The target is a DUF465 domain-containing protein from Alphaproteobacteria.

Target sequence: MSNTPHELAEEFPQHVAAIRHLRATDGHFHRITEAYHEVNRAIHRAETDIEPADDLRMQDMRKRRMALKDEIYGLLSRPETVADEVP

Starting minibinder sequence: SLNSPVPIDNAIAYLQEQIAHVEKDIAEAKADPDVSDEDIQIFEDYKAAKESYLAEFERMKANGEILTRRIIKPVLKVLDALEPKTRDVL

Predicted structure:
């Protein structure tokens, strides 16, 4: 079992293939998923005391992770994302 | 600060966790016919770097040496630069 919680594949198990495709074909999606990985990694390192952060910093990082997750979810949930032809 | 201590047992556990994750990724990569031998070697090199740092931290612990942010910060930077680009595929 992974000890790195909140990996994108765990958060969006139905969208693993879509995430892979969009990361390869959409520069904006690639950048926001990279930002998600970076903040998630920073949170995990702080929670394990590798790179400690105070409570305010932890709160800020968790808010940022949630905001990035919401943006990713919004992009994955657009009906046109799967169809690939319209908006 | 760079002189601030880092709990060495936590750093060791972190690297052990990371090694276990990359071992799983390597096993999945080897089972996938679309993953090249070159990509597998990248994952193997990533694992080997973590193992090398783990051995160094275990040596430091055995010798009573203090792990500091000055020491671990470049380690994490090297590991982040080596991270496989296809980790979401596995």
């Amino acid at each position: 079992m992974s000890n790195t919680p909140h990996e994108l594949a765990e958060e969006f198990p139905q969208h693993v293939a879509a995430i892979r495709h969009l990361r390869a074909t959409d520069g904006h999606f690639h950048r926001i998923t990279e930002a998600y990985h970076e903040v998630n990694r920073a949170i995990h390192r702080a929670e394990t005391d590798i790179e400690p952060a105070d409570d305010l910093r932890m709160q800020d990082m968790r808010k940022r992770r949630m905001a990035l997750k919401d943006e990713i979810y919004g992009l994955l949930s657009r009906p046109e994302t799967v169809a690939d032809e319209v908006p | 600060s760079l002189n601030s201590p880092v709990p060495i047992d936590n750093a060791i556990a972190y690297l052990q966790e990371q090694i276990a994750h990359v071992e799983k990724d390597i096993a999945e990569a080897k089972a996938d016919p679309d993953v090249s031998d070159e990509d597998i070697q990248i994952f193997e090199d990533y694992k080997a770097a973590k193992e090398s740092y783990l051995a160094e931290f275990e040596r430091m612990k055995a010798n009573g040496e203090i792990l500091t942010r000055r020491i671990i910060k470049p380690v994490l930077k090297v590991l982040d630069a080596l991270e496989p680009k296809t980790r979401d595929v596995l």

All structures and binding changes here are computed predictions rather than measurements.

## Step 1: L76E/D80Y/R87D

Does a binder carrying L76E/D80Y/R87D match, exceed or fall short of the starting design in predicted binding? It falls far short, so the starting design remains the baseline.

Originally, binder L76 rests against the target's R45, I50 and E51, D80 forms salt bridges with target R41 and R45, and R87 grazes target H37. The variant cannot be placed reliably. Removing both a greasy contact and a charge pairing is a plausible cause.

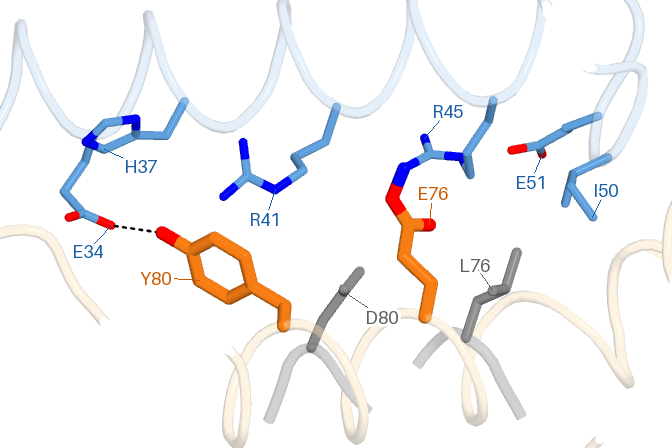
D80Y and L76E, with old side chains in gray, new ones in orange, and target residues including R41, R45 and I50 in blue. These views use one predicted model apiece and draw its polar contacts as dashes; the text follows the consensus of the predictions, so the two can differ.

## Step 2: E17A

Does E17A leave predicted binding intact? Yes, essentially untouched, and the baseline stays as it is.

The binder's glutamate, in helix 1, lies against target N3 and hydrogen-bonds to target H44. Alanine only brushes N3, which suggests those contacts contribute little here.

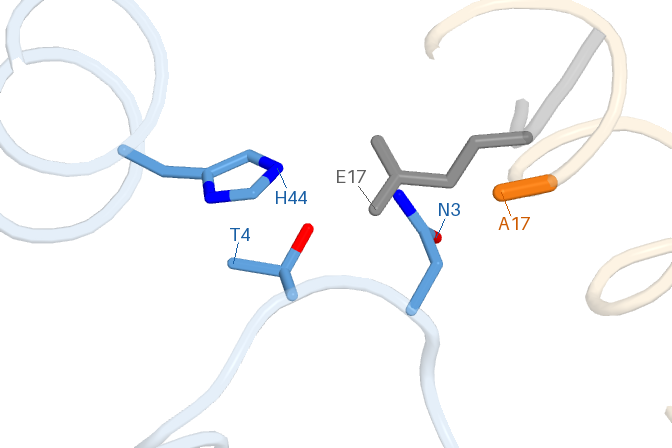
E17A beside target N3, T4 and H44.

## Step 3: N10F/Q18F/V89A

Is N10F/Q18F/V89A a predicted improvement? No, it is a large setback and is discarded.

Binder N10 hydrogen-bonds to the backbone of target T48, while the other two positions make little contact. Phenylalanine cannot supply that bond, which may be why no convincing complex emerges, though the three mutations are not separated.

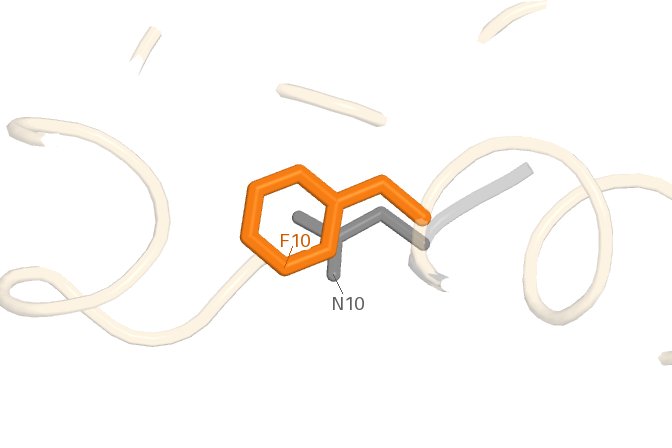
N10F, with the old binder laid onto the new pose and no target residue close enough to draw.

## Step 4: R69Q

Where does R69Q stand against the baseline? It is ahead in predicted binding and becomes the new baseline.

The arginine, in the binder's helix 3, hardly reaches target P52. Glutamine hydrogen-bonds to the backbone of target I50, and binder K73 gains a salt bridge with target E51. The shorter, neutral amide seems to fit this target loop better.

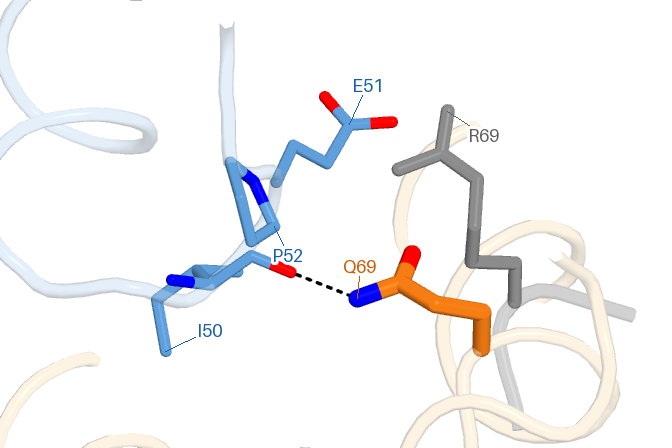
R69Q beside target I50, E51 and P52.

## Step 5: V6E

Does V6E retain, raise or lower the modelled binding? It lowers it sharply and is dropped.

The valine sits in a binder loop against target I50. With glutamate, there is no dependable pose. A charge is probably a poor partner for that hydrophobic side chain, especially between the target's acidic D49 and E51.

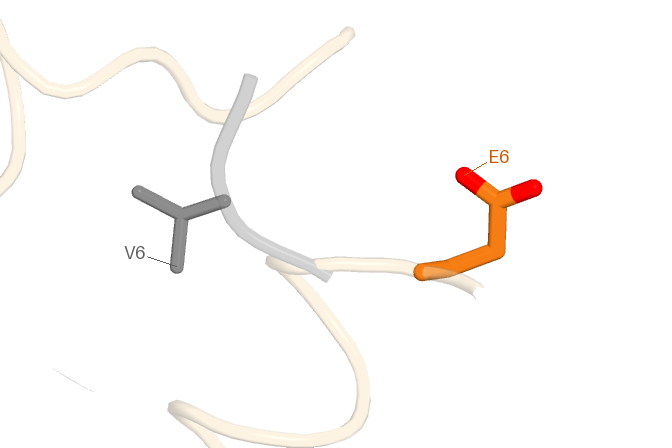
V6E, with the old binder overlaid on the new pose and no target residue within drawing range.

## Step 6: E17K/E83Y/D88N

Does predicted binding survive E17K/E83Y/D88N unharmed? No, it weakens, and the baseline holds.

Lysine loses E17's contacts with the target's N-terminus and H44. Tyrosine still leans on target R41 but gives up E83's salt bridge to it, and asparagine loses D88's bonds to target R23 and H30. Since E17A is tolerated, the cost may come from the added positive charge or the two helix 3 mutations.

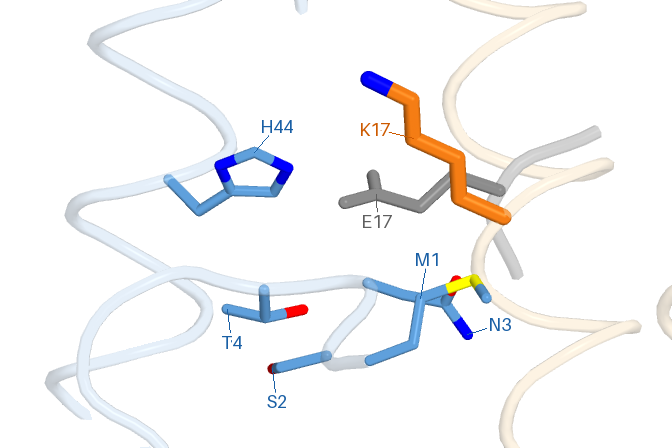
E17K with target S2, N3, T4 and H44.

## Step 7: A11F

Is A11F expected to bind better than the baseline? No, it is on par and is not kept.

The alanine in helix 1 just reaches target I50. Phenylalanine makes fuller contact, but binder L76 loses its own contact with I50, so the two effects may cancel.

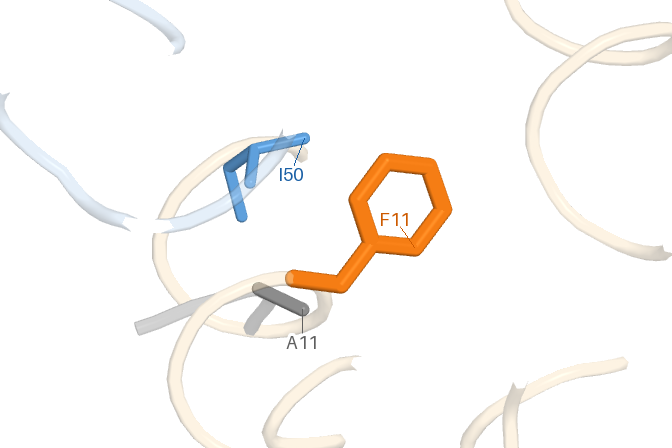
A11F next to target I50.

## Step 8: A11L/D80W/R87Y

Where does A11L/D80W/R87Y land in predicted binding? Far behind the baseline, which stays.

Tryptophan lies against target E38 and R41 but forfeits D80's salt bridges to R41 and R45. Binder position 87 leaves target E34 and H37 for L8, I19 and R23. The new leucine meets target I50 as binder V6 and L76 lose it. The added packing apparently cannot replace what is lost.

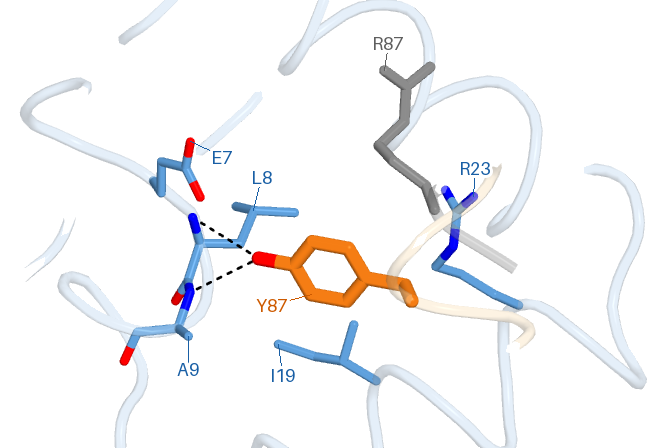
R87Y with target L8, I19 and R23, the old binder laid onto the new pose.

## Step 9: Y14Q/L76Y/E83N

Does Y14Q/L76Y/E83N equal, beat or trail the baseline? Its computed binding trails badly, and it is set aside.

Binder Y14 nestles against target H44, R45 and I50, and L76 shares the last two. The variant finds no reliable placement. Losing the ring at 14, enlarging 76 and removing E83's charge pairing with target R41 could each contribute.

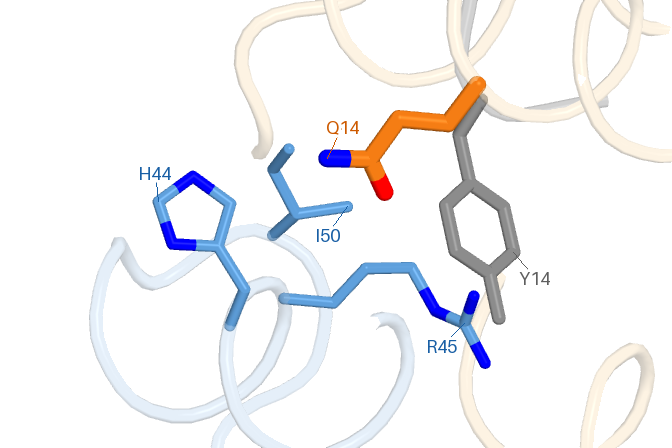
Y14Q with target H44, R45 and I50, the old binder overlaid on the new pose.

## Step 10: N10G/E28R/E83W

Does N10G/E28R/E83W preserve modelled binding? No, it impairs it severely and is rejected.

Glycine loses the hydrogen bond to target T48 and may loosen helix 1. Tryptophan rests on target H37 but lacks E83's salt bridge to R41. Binder position 28, previously out of contact, only skims target V16 and seems to offer little in return.

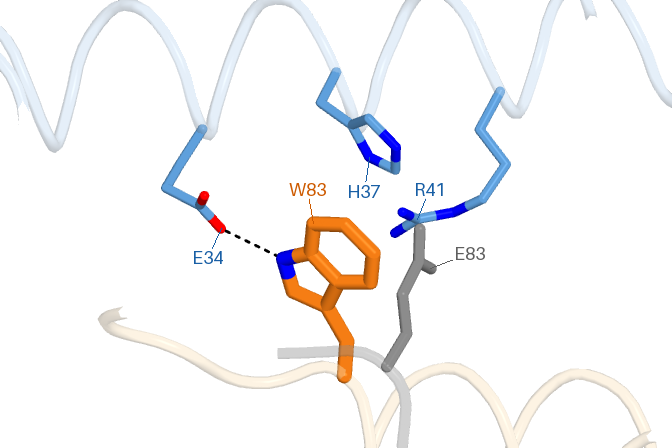
E83W near target E34, H37 and R41.

## Step 11: N10H/I72V/D88T

Does N10H/I72V/D88T improve predicted binding? No, it comes out even, leaving the baseline unchanged.

Unlike glycine, histidine keeps the bond to target T48's backbone, and it also touches D49. Valine retreats from target I50, and threonine loses D88's bonds to target R23 and H30, while the binder's tail finds new contacts. This suggests that hydrogen bonding at position 10 matters more than asparagine itself.

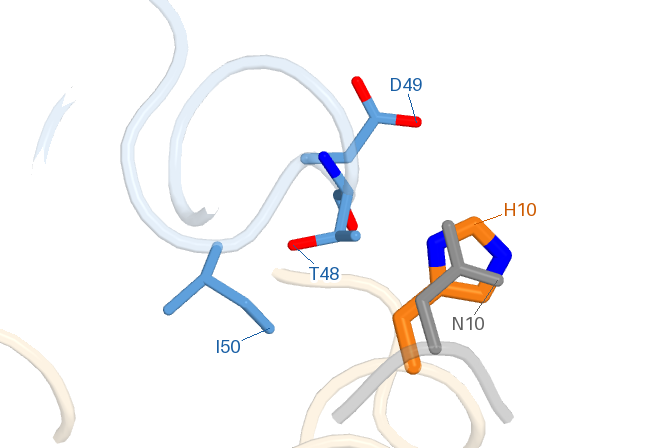
N10H beside target T48, D49 and I50.

## Step 12: N10E/L76F/E83D

How does N10E/L76F/E83D compare with the baseline? It is predicted to bind far worse and goes no further.

There is no trustworthy pose to explain why. Glutamate cannot donate N10's hydrogen bond to target T48, aspartate shortens the reach toward target R41, and phenylalanine adds bulk near target R45 and I50. This step cannot tell those effects apart.

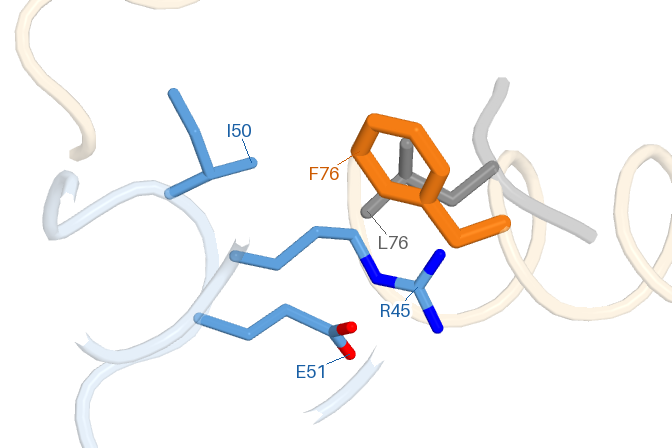
L76F with target R45, I50 and E51.

## Step 13: Q18I/I72A/L90F

Does Q18I/I72A/L90F keep, gain or lose predicted binding? It loses a great deal, so the baseline stands.

Beforehand, binder Q18 grazes target T4, I72 sits against target I50, and L90's backbone bonds to target R20. Afterward, the binder's placement is uncertain. Stripping hydrophobic contact from I50 is one possible cause.

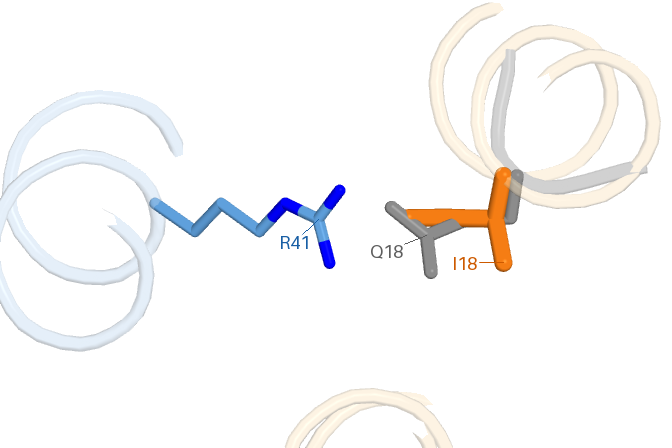
Q18I with target R41, the old binder laid onto the new pose.

## Step 14: L79I/K85E/D88A

Does L79I/K85E/D88A leave computed binding intact? Yes, it is about the same, though the mutations are not adopted.

Binder positions 79 and 85 make little or no contact before or after. Alanine removes D88's bonds to target R23 and H30, and binder E83 loses its salt bridge to target R41. As in step 11, D88 looks dispensable.

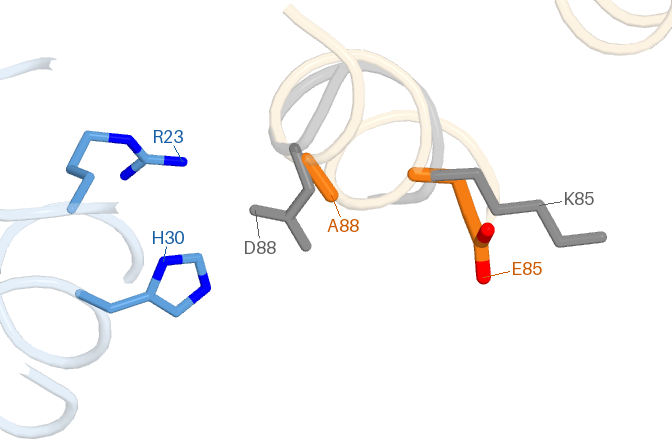
D88A and K85E with target R23 and H30.

## Step 15: V6Y/N10Y/Q69F

Is V6Y/N10Y/Q69F an advance in predicted binding? No, it is a major reversal and is discarded.

All three original residues face one target loop, with V6 against I50 and the two amides bonding to the backbone of T48 and I50. No credible complex forms with the aromatic rings, which may crowd the loop and disrupt those bonds.

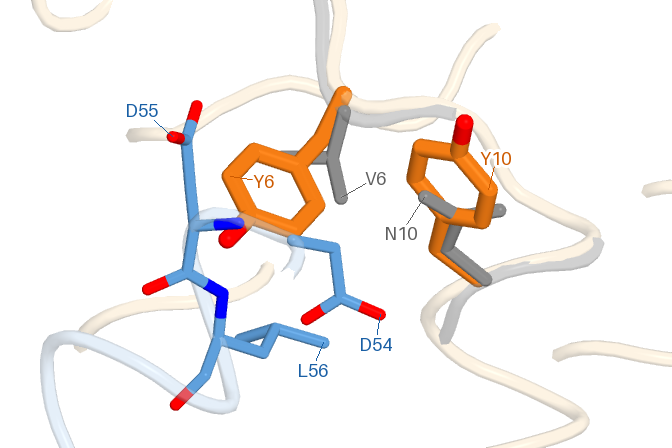
N10Y and V6Y with target D54, D55 and L56, the old binder overlaid on the new pose.

## Step 16: V75P/E83Y/D88N

Where does V75P/E83Y/D88N stand in modelled binding? Far behind, so the baseline carries on.

E83Y and D88N again remove the acids paired with target R41 and R23, and this time no reliable pose remains. Binder V75 has no lasting target contact, but proline there probably distorts helix 3, which could explain the steeper drop than in step 6.

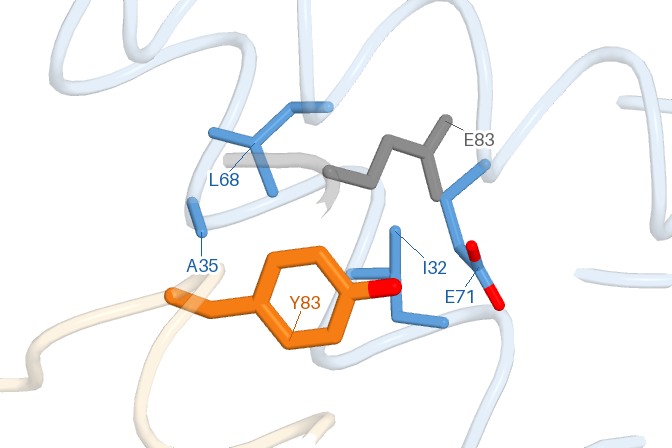
E83Y with target I32, A35, L68 and E71, the old binder laid onto the new pose.

## Step 17: H21D/P84E/R87F

Does H21D/P84E/R87F match, exceed or fall short of the baseline's predicted binding? It exceeds it, and all three mutations carry forward.

Where H21 only brushes target N3, aspartate hydrogen-bonds to both S2 and N3. Glutamate replaces a proline that has no steady contact, forming salt bridges with target R23 and R41 and a hydrogen bond to H37. Phenylalanine stays against H37 but loses R87's salt bridge to target E34. The two new acids are the likeliest contributors, though neither is tested alone.

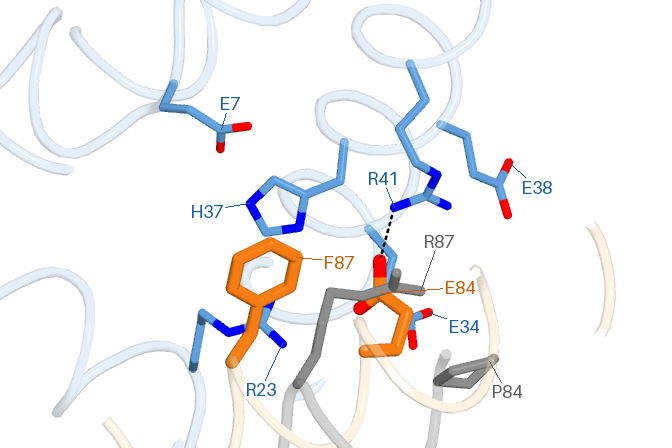
R87F and P84E among target R23, E34, H37 and R41.

## Step 18: E56I/L76F/F87R

Does E56I/L76F/F87R leave predicted binding intact? Yes, and it improves it, giving a new baseline.

The restored arginine keeps the contact with target H37, adds a hydrogen bond to it, and pairs with target E7. Binder position 76 keeps target R45 and trades E51 for I50, while position 56, in helix 2, stays out of contact. L76F also appears in step 12, so that loss probably reflects its companions or the earlier baseline.

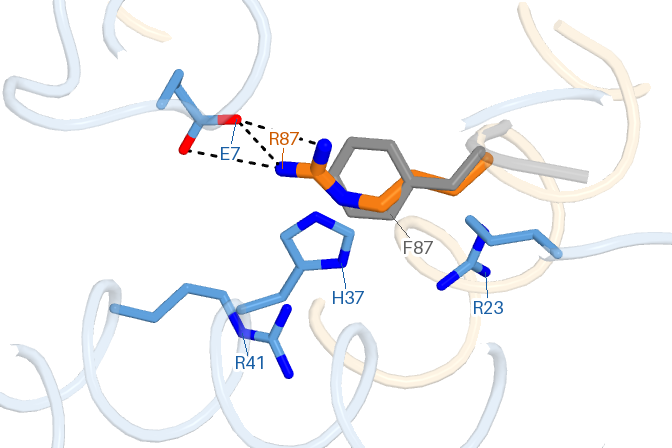
F87R with target E7, R23, H37 and R41.

## What the target wants

The best design carries H21D/E56I/R69Q/L76F/P84E and is predicted to bind far better than the start, with a confidently modelled interface.

Final sequence: SLNSPVPIDNAIAYLQEQIADVEKDIAEAKADPDVSDEDIQIFEDYKAAKESYLAIFERMKANGEILTQRIIKPVFKVLDALEEKTRDVL

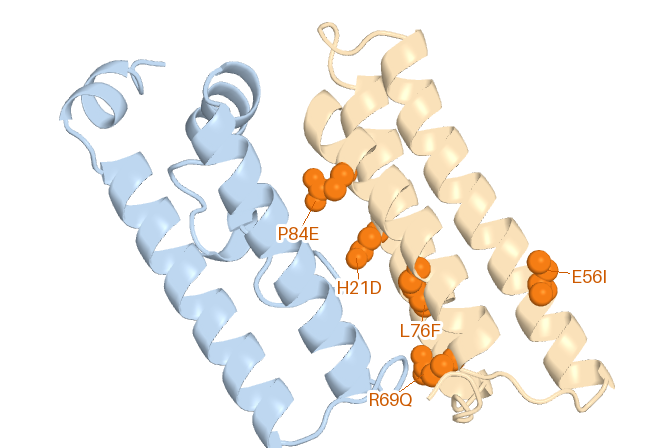
The final complex, with the target in pale blue, the binder in pale orange and side chains that differ from the start as orange spheres.

The predictions favor hydrophobic contact around target I50, supplied by binder Y14, I72 and F76, along with hydrogen bonds to that loop's backbone from asparagine or histidine at binder position 10 and glutamine at 69. They also favor acids at binder positions 80, 83 and 84, facing target R23, R41 and R45. In the best design, binder D21 holds the target's N-terminus and R87 reaches target E7, while the side chains of binder E17 and D88 appear optional.

The clearest thing to avoid is an acid at binder position 6. Evidence from combined mutations also argues against losing the hydrogen bond at 10, removing the ring at 14, trimming 72 to alanine, putting aromatics at 80 or 83, and placing proline at 75.